# Fitting a nanobody to a bacterial HIT domain-containing protein

The nanobody covers a mixed surface on its target, a bacterial HIT domain-containing protein: one face of a helix, neighbouring strands, and loops rich in charged side chains.

Target sequence: MGSVFYEKEKIAENEYSFAVYDKYPVTEGHTLVVPKQEIADLFALSLEEYLACFKLVKQVRKILIDVYQPQGFNIGVNNSPVAGQTIPHAHIHIIPRYEGDVENPRGGIRNIIPGKGDY

Starting nanobody: QVQLQESGGGLVQAGGSLRLSCVASGRISDFDPMVWFRQAPGKERKFVAAIKGVRINYAESVKGRFTISRDNAKNTVHLQMNSLKPEDTAVYYCHSLDRVIYEAYWGKGTQVTVSS

The two are predicted to dock like this:
Amino acid sequence: MGSVFYEKEKIAENEYSFAVYDKYPVTEGHTLVVPKQEIADLFALSLEEYLACFKLVKQVRKILIDVYQPQGFNIGVNNSPVAGQTIPHAHIHIIPRYEGDVENPRGGIRNIIPGKGDY
Amino acid sequence: QVQLQESGGGLVQAGGSLRLSCVASGRISDFDPMVWFRQAPGKERKFVAAIKGVRINYAESVKGRFTISRDNAKNTVHLQMNSLKPEDTAVYYCHSLDRVIYEAYWGKGTQVTVSS
């Protein structure tokens, strides 16, 4: 049985990876890049698979700019349960950002630890 | 489920015009993006134009030559392609996102061939 990501319609793909919209989007256009191999640890991928994922991240970013015209992005990975990974299939989050979507965006990724985004 | 069906492709000489249509067979909201992509042989699928509500965006390579429009009464999006060039030769795909279920939809594509 495969992960839930295989059931979603792809918005892009290459030889080793595919992209799907996130079912629980943080912002409009929130997308996941997923390796075709079902493996939990992104860094257990071969170099070829790893590079294909990040090549697709670049492609998806372009698609999201063209369709949604965001002003920025947060891109990241929850790699292992201690970092909040709940599905044991590696996936890279691409989260489009829009002016005014939060009151103060300072801190960015630092905000994953509450209070640590104050800089 | 939403199904998308493209039509209007064909063979045309450079400088000519074609009008593509994409008919949706299910409910598509004016707030759902409707997007045209194209794919030339051996190349990646590339953005052409999008319409979402009143917002319209074009790829730089087609700006001024192509016009996207939406007919909500017929559940259809059009792509008017003028001043066609051989480099516009591709399969043209219609694409949308259902914002309620966060699911992407693609048509099967329509071939456009521009001869010199």

No experiment stands behind these structures or outcomes; all are computed predictions. Numbering is sequential along each chain, and residues belong to the binder unless marked as the target's. Each design is built on, and compared with, the template: the best design so far.

## 1. A50G

How does A50G, in CDR2, alter the interaction with the target?

Prediction: It is enhanced, and A50G enters the template.

A50 only grazes target D66, and glycine makes no lasting contact. Nearby, K52 settles against target Y68, while D32 approaches the like charge of target E28. A small rearrangement may be responsible, but these mixed changes offer no clear explanation.

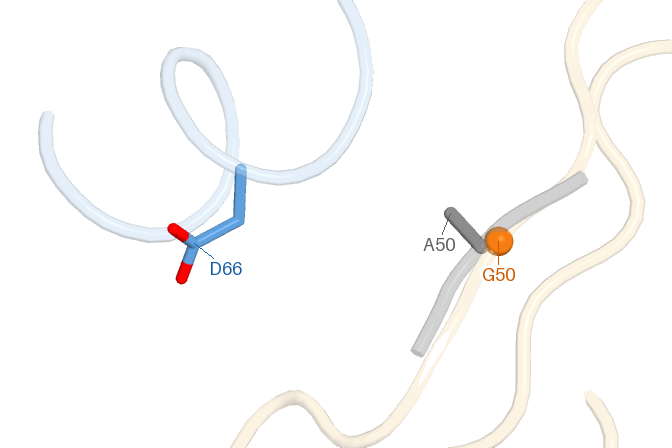
A50G beside target D66, with the old side chain gray, the new one orange and target residues blue. These views use one predicted model apiece and draw its polar contacts as dashes; the text counts only contacts that most of the models share.

## 2. H95R+R99P

Would H95R+R99P, in CDR3, help or hurt?

Prediction: Hurt, badly. The template stays.

H95 lightly brushes target I11 and Y21, as R99 does target E28. The variant has no reliably modelled binding position. A bulky arginine or a backbone-restricting proline could each disturb the loop, but their effects cannot be separated.

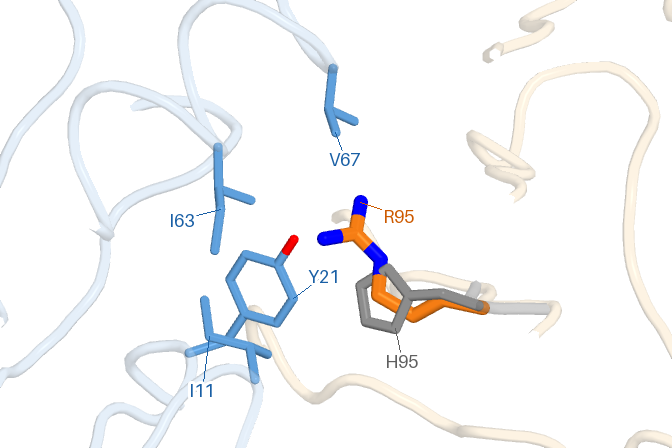
H95R laid onto the template's pose, with target I11, Y21, I63 and V67.

## 3. P33Y

Does P33Y, in CDR1, leave the target more firmly bound?

Prediction: No, less firmly, so proline stays.

Both side chains rest against target V67 and Y68. Tyrosine adds a hydrogen bond to target Y21, but K52 loses its close fit against target E28. The larger ring may shift its neighbours.

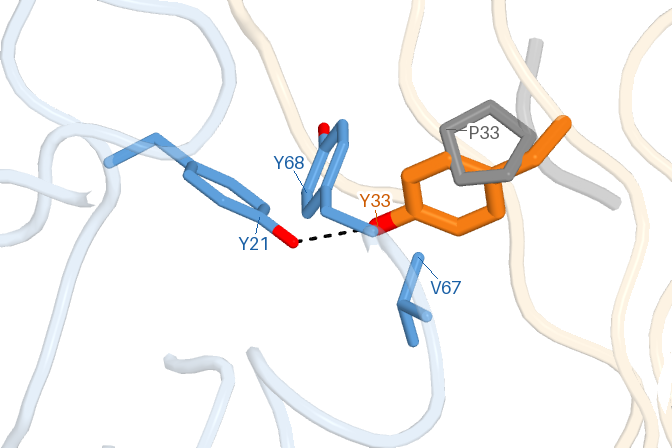
P33Y with target Y21, V67 and Y68.

## 4. L97V

What does L97V, in CDR3, do to the interaction?

Prediction: It enhances it, and L97V is carried forward.

Valine keeps leucine's contact with target Y21, although framework F37 parts from target I63. A shorter hydrophobic side chain may sit more comfortably against the aromatic ring, but no new contact accounts for the gain.

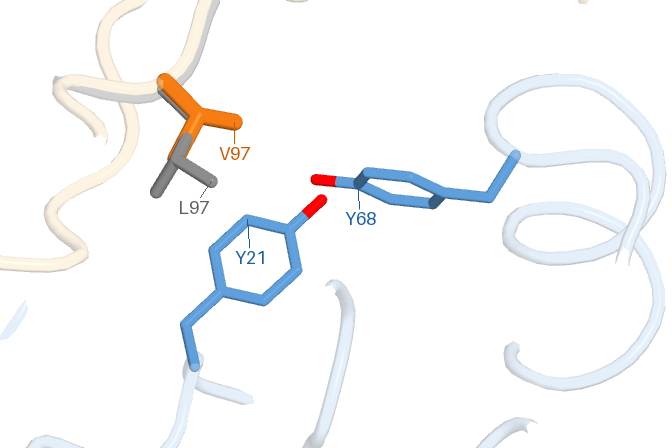
L97V with target Y21 and Y68.

## 5. R99A

Is R99A, in CDR3, a help or a hindrance?

Prediction: A hindrance, so arginine remains.

Neither residue touches the target steadily here. However, K52 loses its packing against target E28 and Y68, and D32 moves away from target E28, suggesting an indirect effect on neighbouring loops.

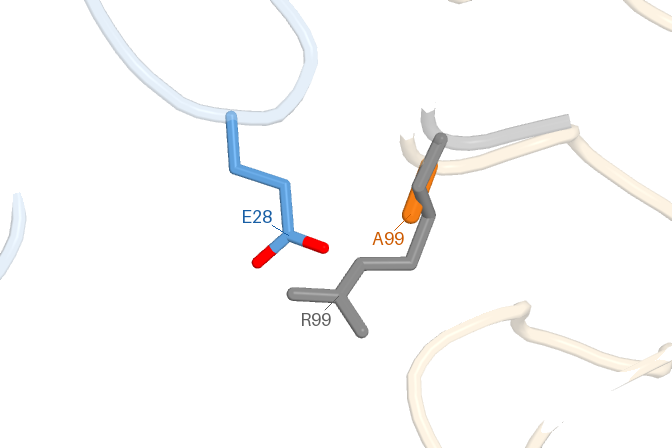
R99A with target E28.

## 6. Y102S+E103D

Is the target held more firmly with Y102S+E103D in CDR3?

Prediction: No, about as firmly. The template is unchanged.

Serine preserves the backbone hydrogen bond to target K8 and touches target K23 instead of P25. Aspartate, like glutamate, forms a salt bridge with target K8 and a hydrogen bond to the backbone of target E9. Retaining these links may explain the similar outcome.

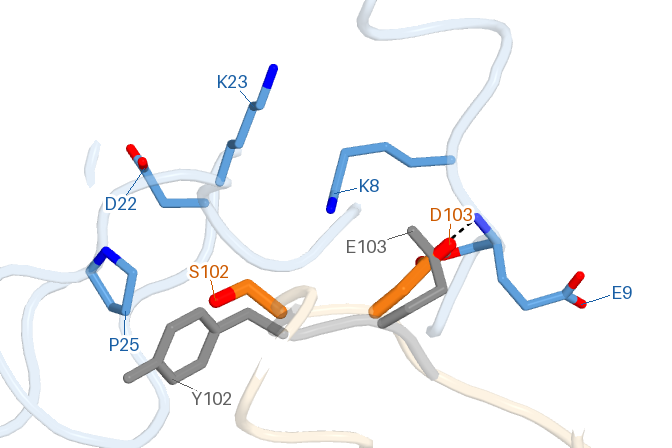
Y102S+E103D with target K8, E9, D22, K23 and P25.

## 7. E103K+A104N

How does E103K+A104N, in CDR3, change the interaction?

Prediction: It is greatly diminished, and the pair is dropped.

Lysine loses both of E103's links, and Y102's backbone bond to target K8 disappears too. A104 lies against target E9 and Y21; asparagine keeps the latter contact and hydrogen-bonds to the backbone of target E9. Reversing the charge beside target K8 is a plausible cause, though this design does not isolate it.

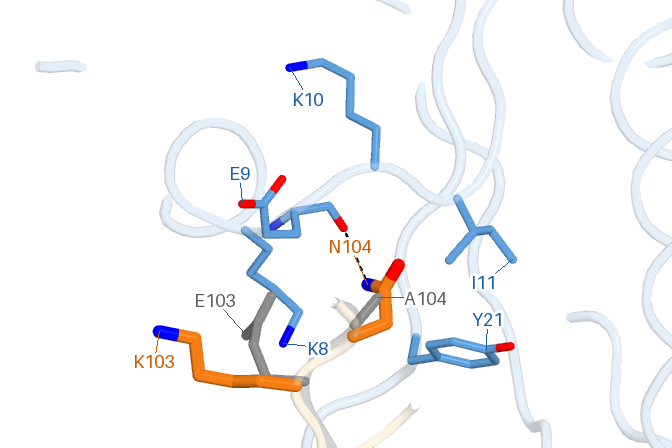
E103K+A104N with target K8, E9, K10, I11 and Y21.

## 8. E103W

Would E103W, in CDR3, help or hurt?

Prediction: Hurt, by a wide margin. Glutamate stays.

Tryptophan leans on target E7 and K8 but gives up the salt bridge to target K8 and the bond to target E9's backbone. Aromatic bulk is apparently a poor replacement for paired charges on this polar loop.

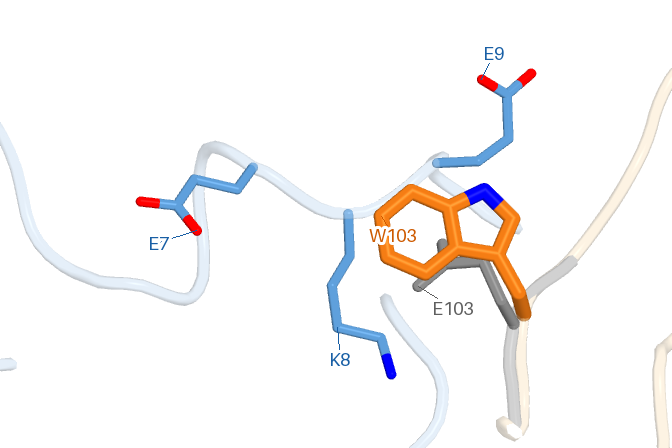
E103W with target E7, K8 and E9.

## 9. N57K

Does N57K, in CDR2, tighten the hold on the target?

Prediction: No, the hold is about the same, and asparagine is retained.

N57 hydrogen-bonds to the backbone of target D66 and touches target Q69. Lysine contacts both, replacing the hydrogen bond with a salt bridge to target D66. The exchange seems roughly even.

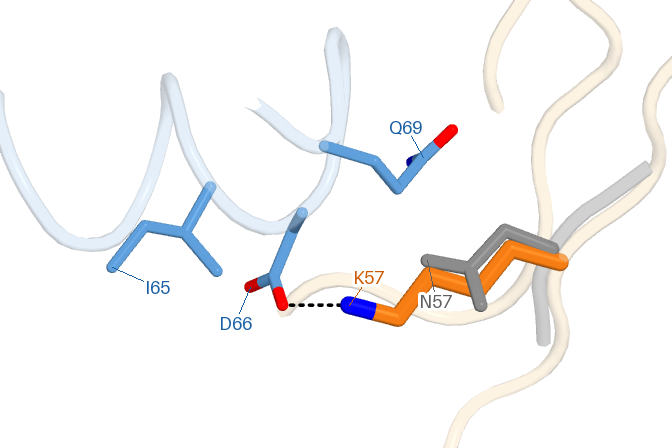
N57K with target I65, D66 and Q69.

## 10. V35T

How does V35T, in CDR1, affect the interaction?

Prediction: It is diminished, so valine stays.

Both residues meet target V67, but threonine swaps a methyl for a hydroxyl, which probably suits that nonpolar partner less well. Elsewhere, N57's hydrogen bond moves from target D66 to Q69, and K52 and A104 lose some packing.

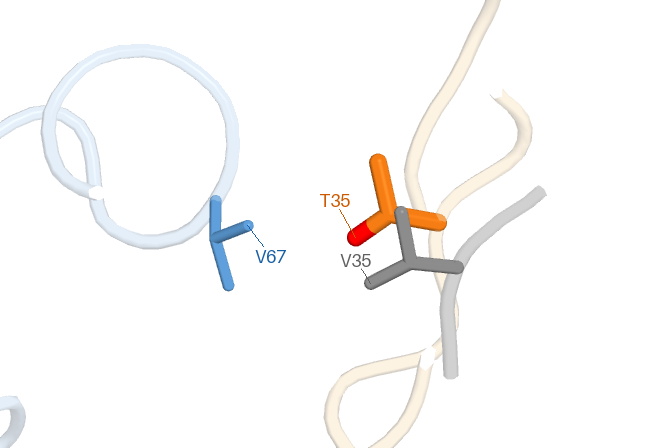
V35T with target V67.

## 11. K52V+V97R

Does K52V+V97R, spanning CDR2 and CDR3, help or hurt?

Prediction: It hurts severely, and neither is kept.

K52 forms a salt bridge with target E28 and touches target Y68, whereas valine reaches only target V67. R97 maintains the contact with target Y21 and makes its own bridge to target E28, yet Y102's backbone bond to target K8 is lost. The relocated bridge apparently cannot compensate, and either substitution could be responsible.

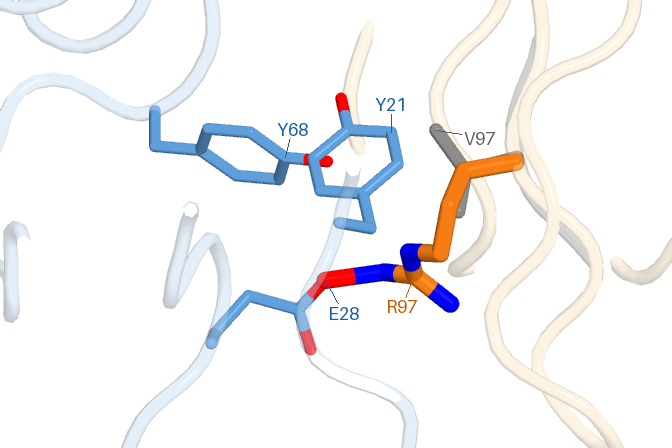
V97R with target Y21, E28 and Y68.

## 12. D98S+Y102S

Does D98S+Y102S, in CDR3, leave the target more firmly bound?

Prediction: Yes, more firmly. Both join the template.

Position 98 has no lasting contact before or after. S102 keeps the backbone bond to target K8, trades target P25 for K23, and adds a hydrogen bond to the backbone of target D22. R99 now nestles against target E28, while K52 loses its packing there and D32 withdraws. The added bond and reduced negative charge may both contribute, so neither substitution earns sole credit.

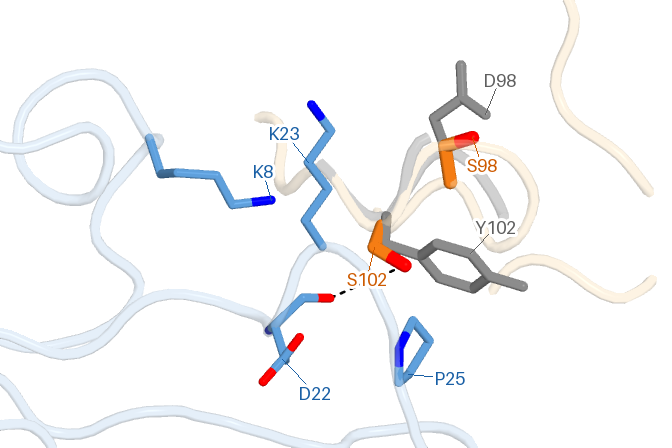
D98S+Y102S with target K8, D22, K23 and P25.

## 13. G50A

How does G50A, restoring the original CDR2 residue, alter the interaction?

Prediction: It leaves it essentially unaltered. Glycine stays.

Alanine regains the faint touch on target D66 that glycine lacks. Glycine's advantage in design 1 therefore seems to depend on the surrounding sequence.

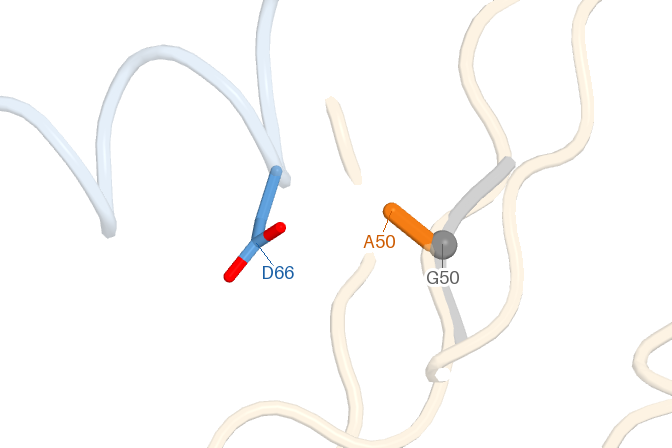
G50A with target D66.

## 14. N57R

Would N57R, in CDR2, help or hurt?

Prediction: Hurt, greatly. The template keeps N57.

Arginine preserves asparagine's contacts with target D66 and Q69 and even adds a hydrogen bond to the latter, so local contacts do not explain the result. A104 and W106 both lose their packing against target E9, hinting that the binder shifts.

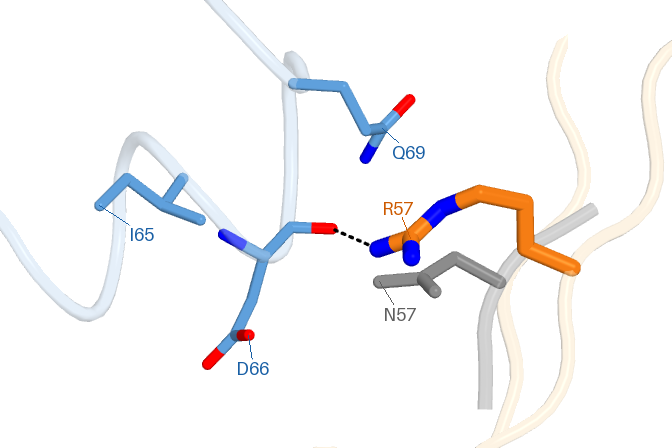
N57R with target I65, D66 and Q69.

## 15. N57L+R99N

Is the target held more firmly with N57L+R99N, in CDR2 and CDR3?

Prediction: No, less firmly, and the pair is set aside.

Leucine touches target D66 and Q69, but its side chain cannot make asparagine's hydrogen bond. At position 99, a salt bridge to target E28 becomes a hydrogen bond from an uncharged side chain. Either loss could matter.

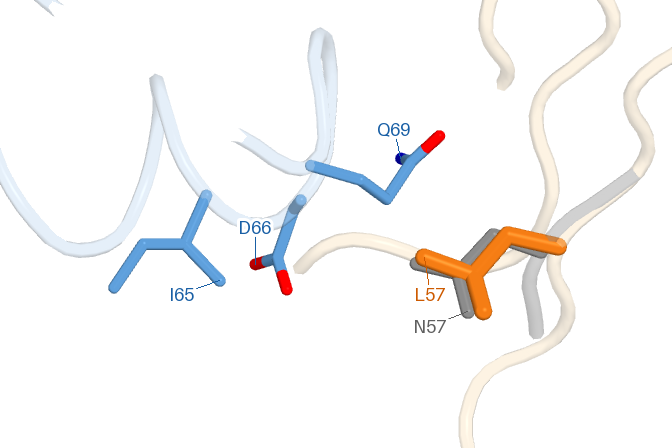
N57L with target I65, D66 and Q69.

## 16. E103W

What does E103W do to the interaction now that CDR3 carries S98 and S102?

Prediction: It diminishes it sharply, and glutamate remains.

Tryptophan lies against target K8 and E9, again without the salt bridge or hydrogen bond. The same result on two templates suggests that these polar links matter.

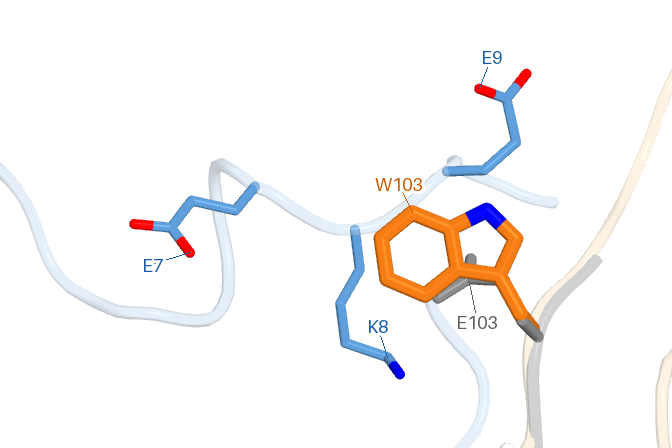
E103W with target E7, K8 and E9.

## What this target wants from a binder

The best overall is design 12, carrying A50G+L97V+D98S+Y102S. It is predicted to bind far better than the starting nanobody, with a confidently modelled interface.

Final nanobody: QVQLQESGGGLVQAGGSLRLSCVASGRISDFDPMVWFRQAPGKERKFVAGIKGVRINYAESVKGRFTISRDNAKNTVHLQMNSLKPEDTAVYYCHSVSRVISEAYWGKGTQVTVSS

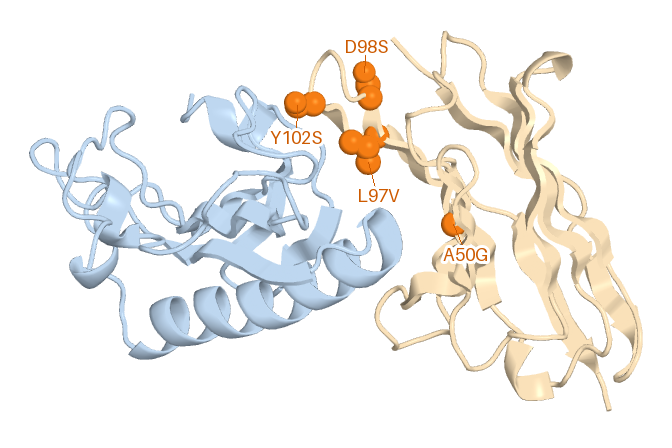
The final complex, with the target pale blue, the binder pale orange and side chains that differ from the start as orange spheres.

Along the target's K8–I11 stretch, the predictions favor an acidic residue at binder position 103, paired with target K8. The backbone of residue 102, A104 and framework W106 support this edge of the interface. Serine suits position 102 when combined with S98.

Against target Y21, V67 and Y68, they favor compact nonpolar side chains: P33, V35 and V97. Around that patch, positively charged K52 and R99 pair with target E28, while N57 bonds to the backbone of target D66, with lysine a tolerated alternative. E44, F47 and R55 also meet the target, but their preferences are untested.

The predictions argue against tryptophan at 103, tyrosine at 33, threonine at 35, arginine at 57 and alanine at 99. H95R+R99P, E103K+A104N, K52V+V97R and N57L+R99N are disfavored as pairs. An extra hydrogen bond is no guarantee of better predicted binding, particularly when contacts elsewhere are lost.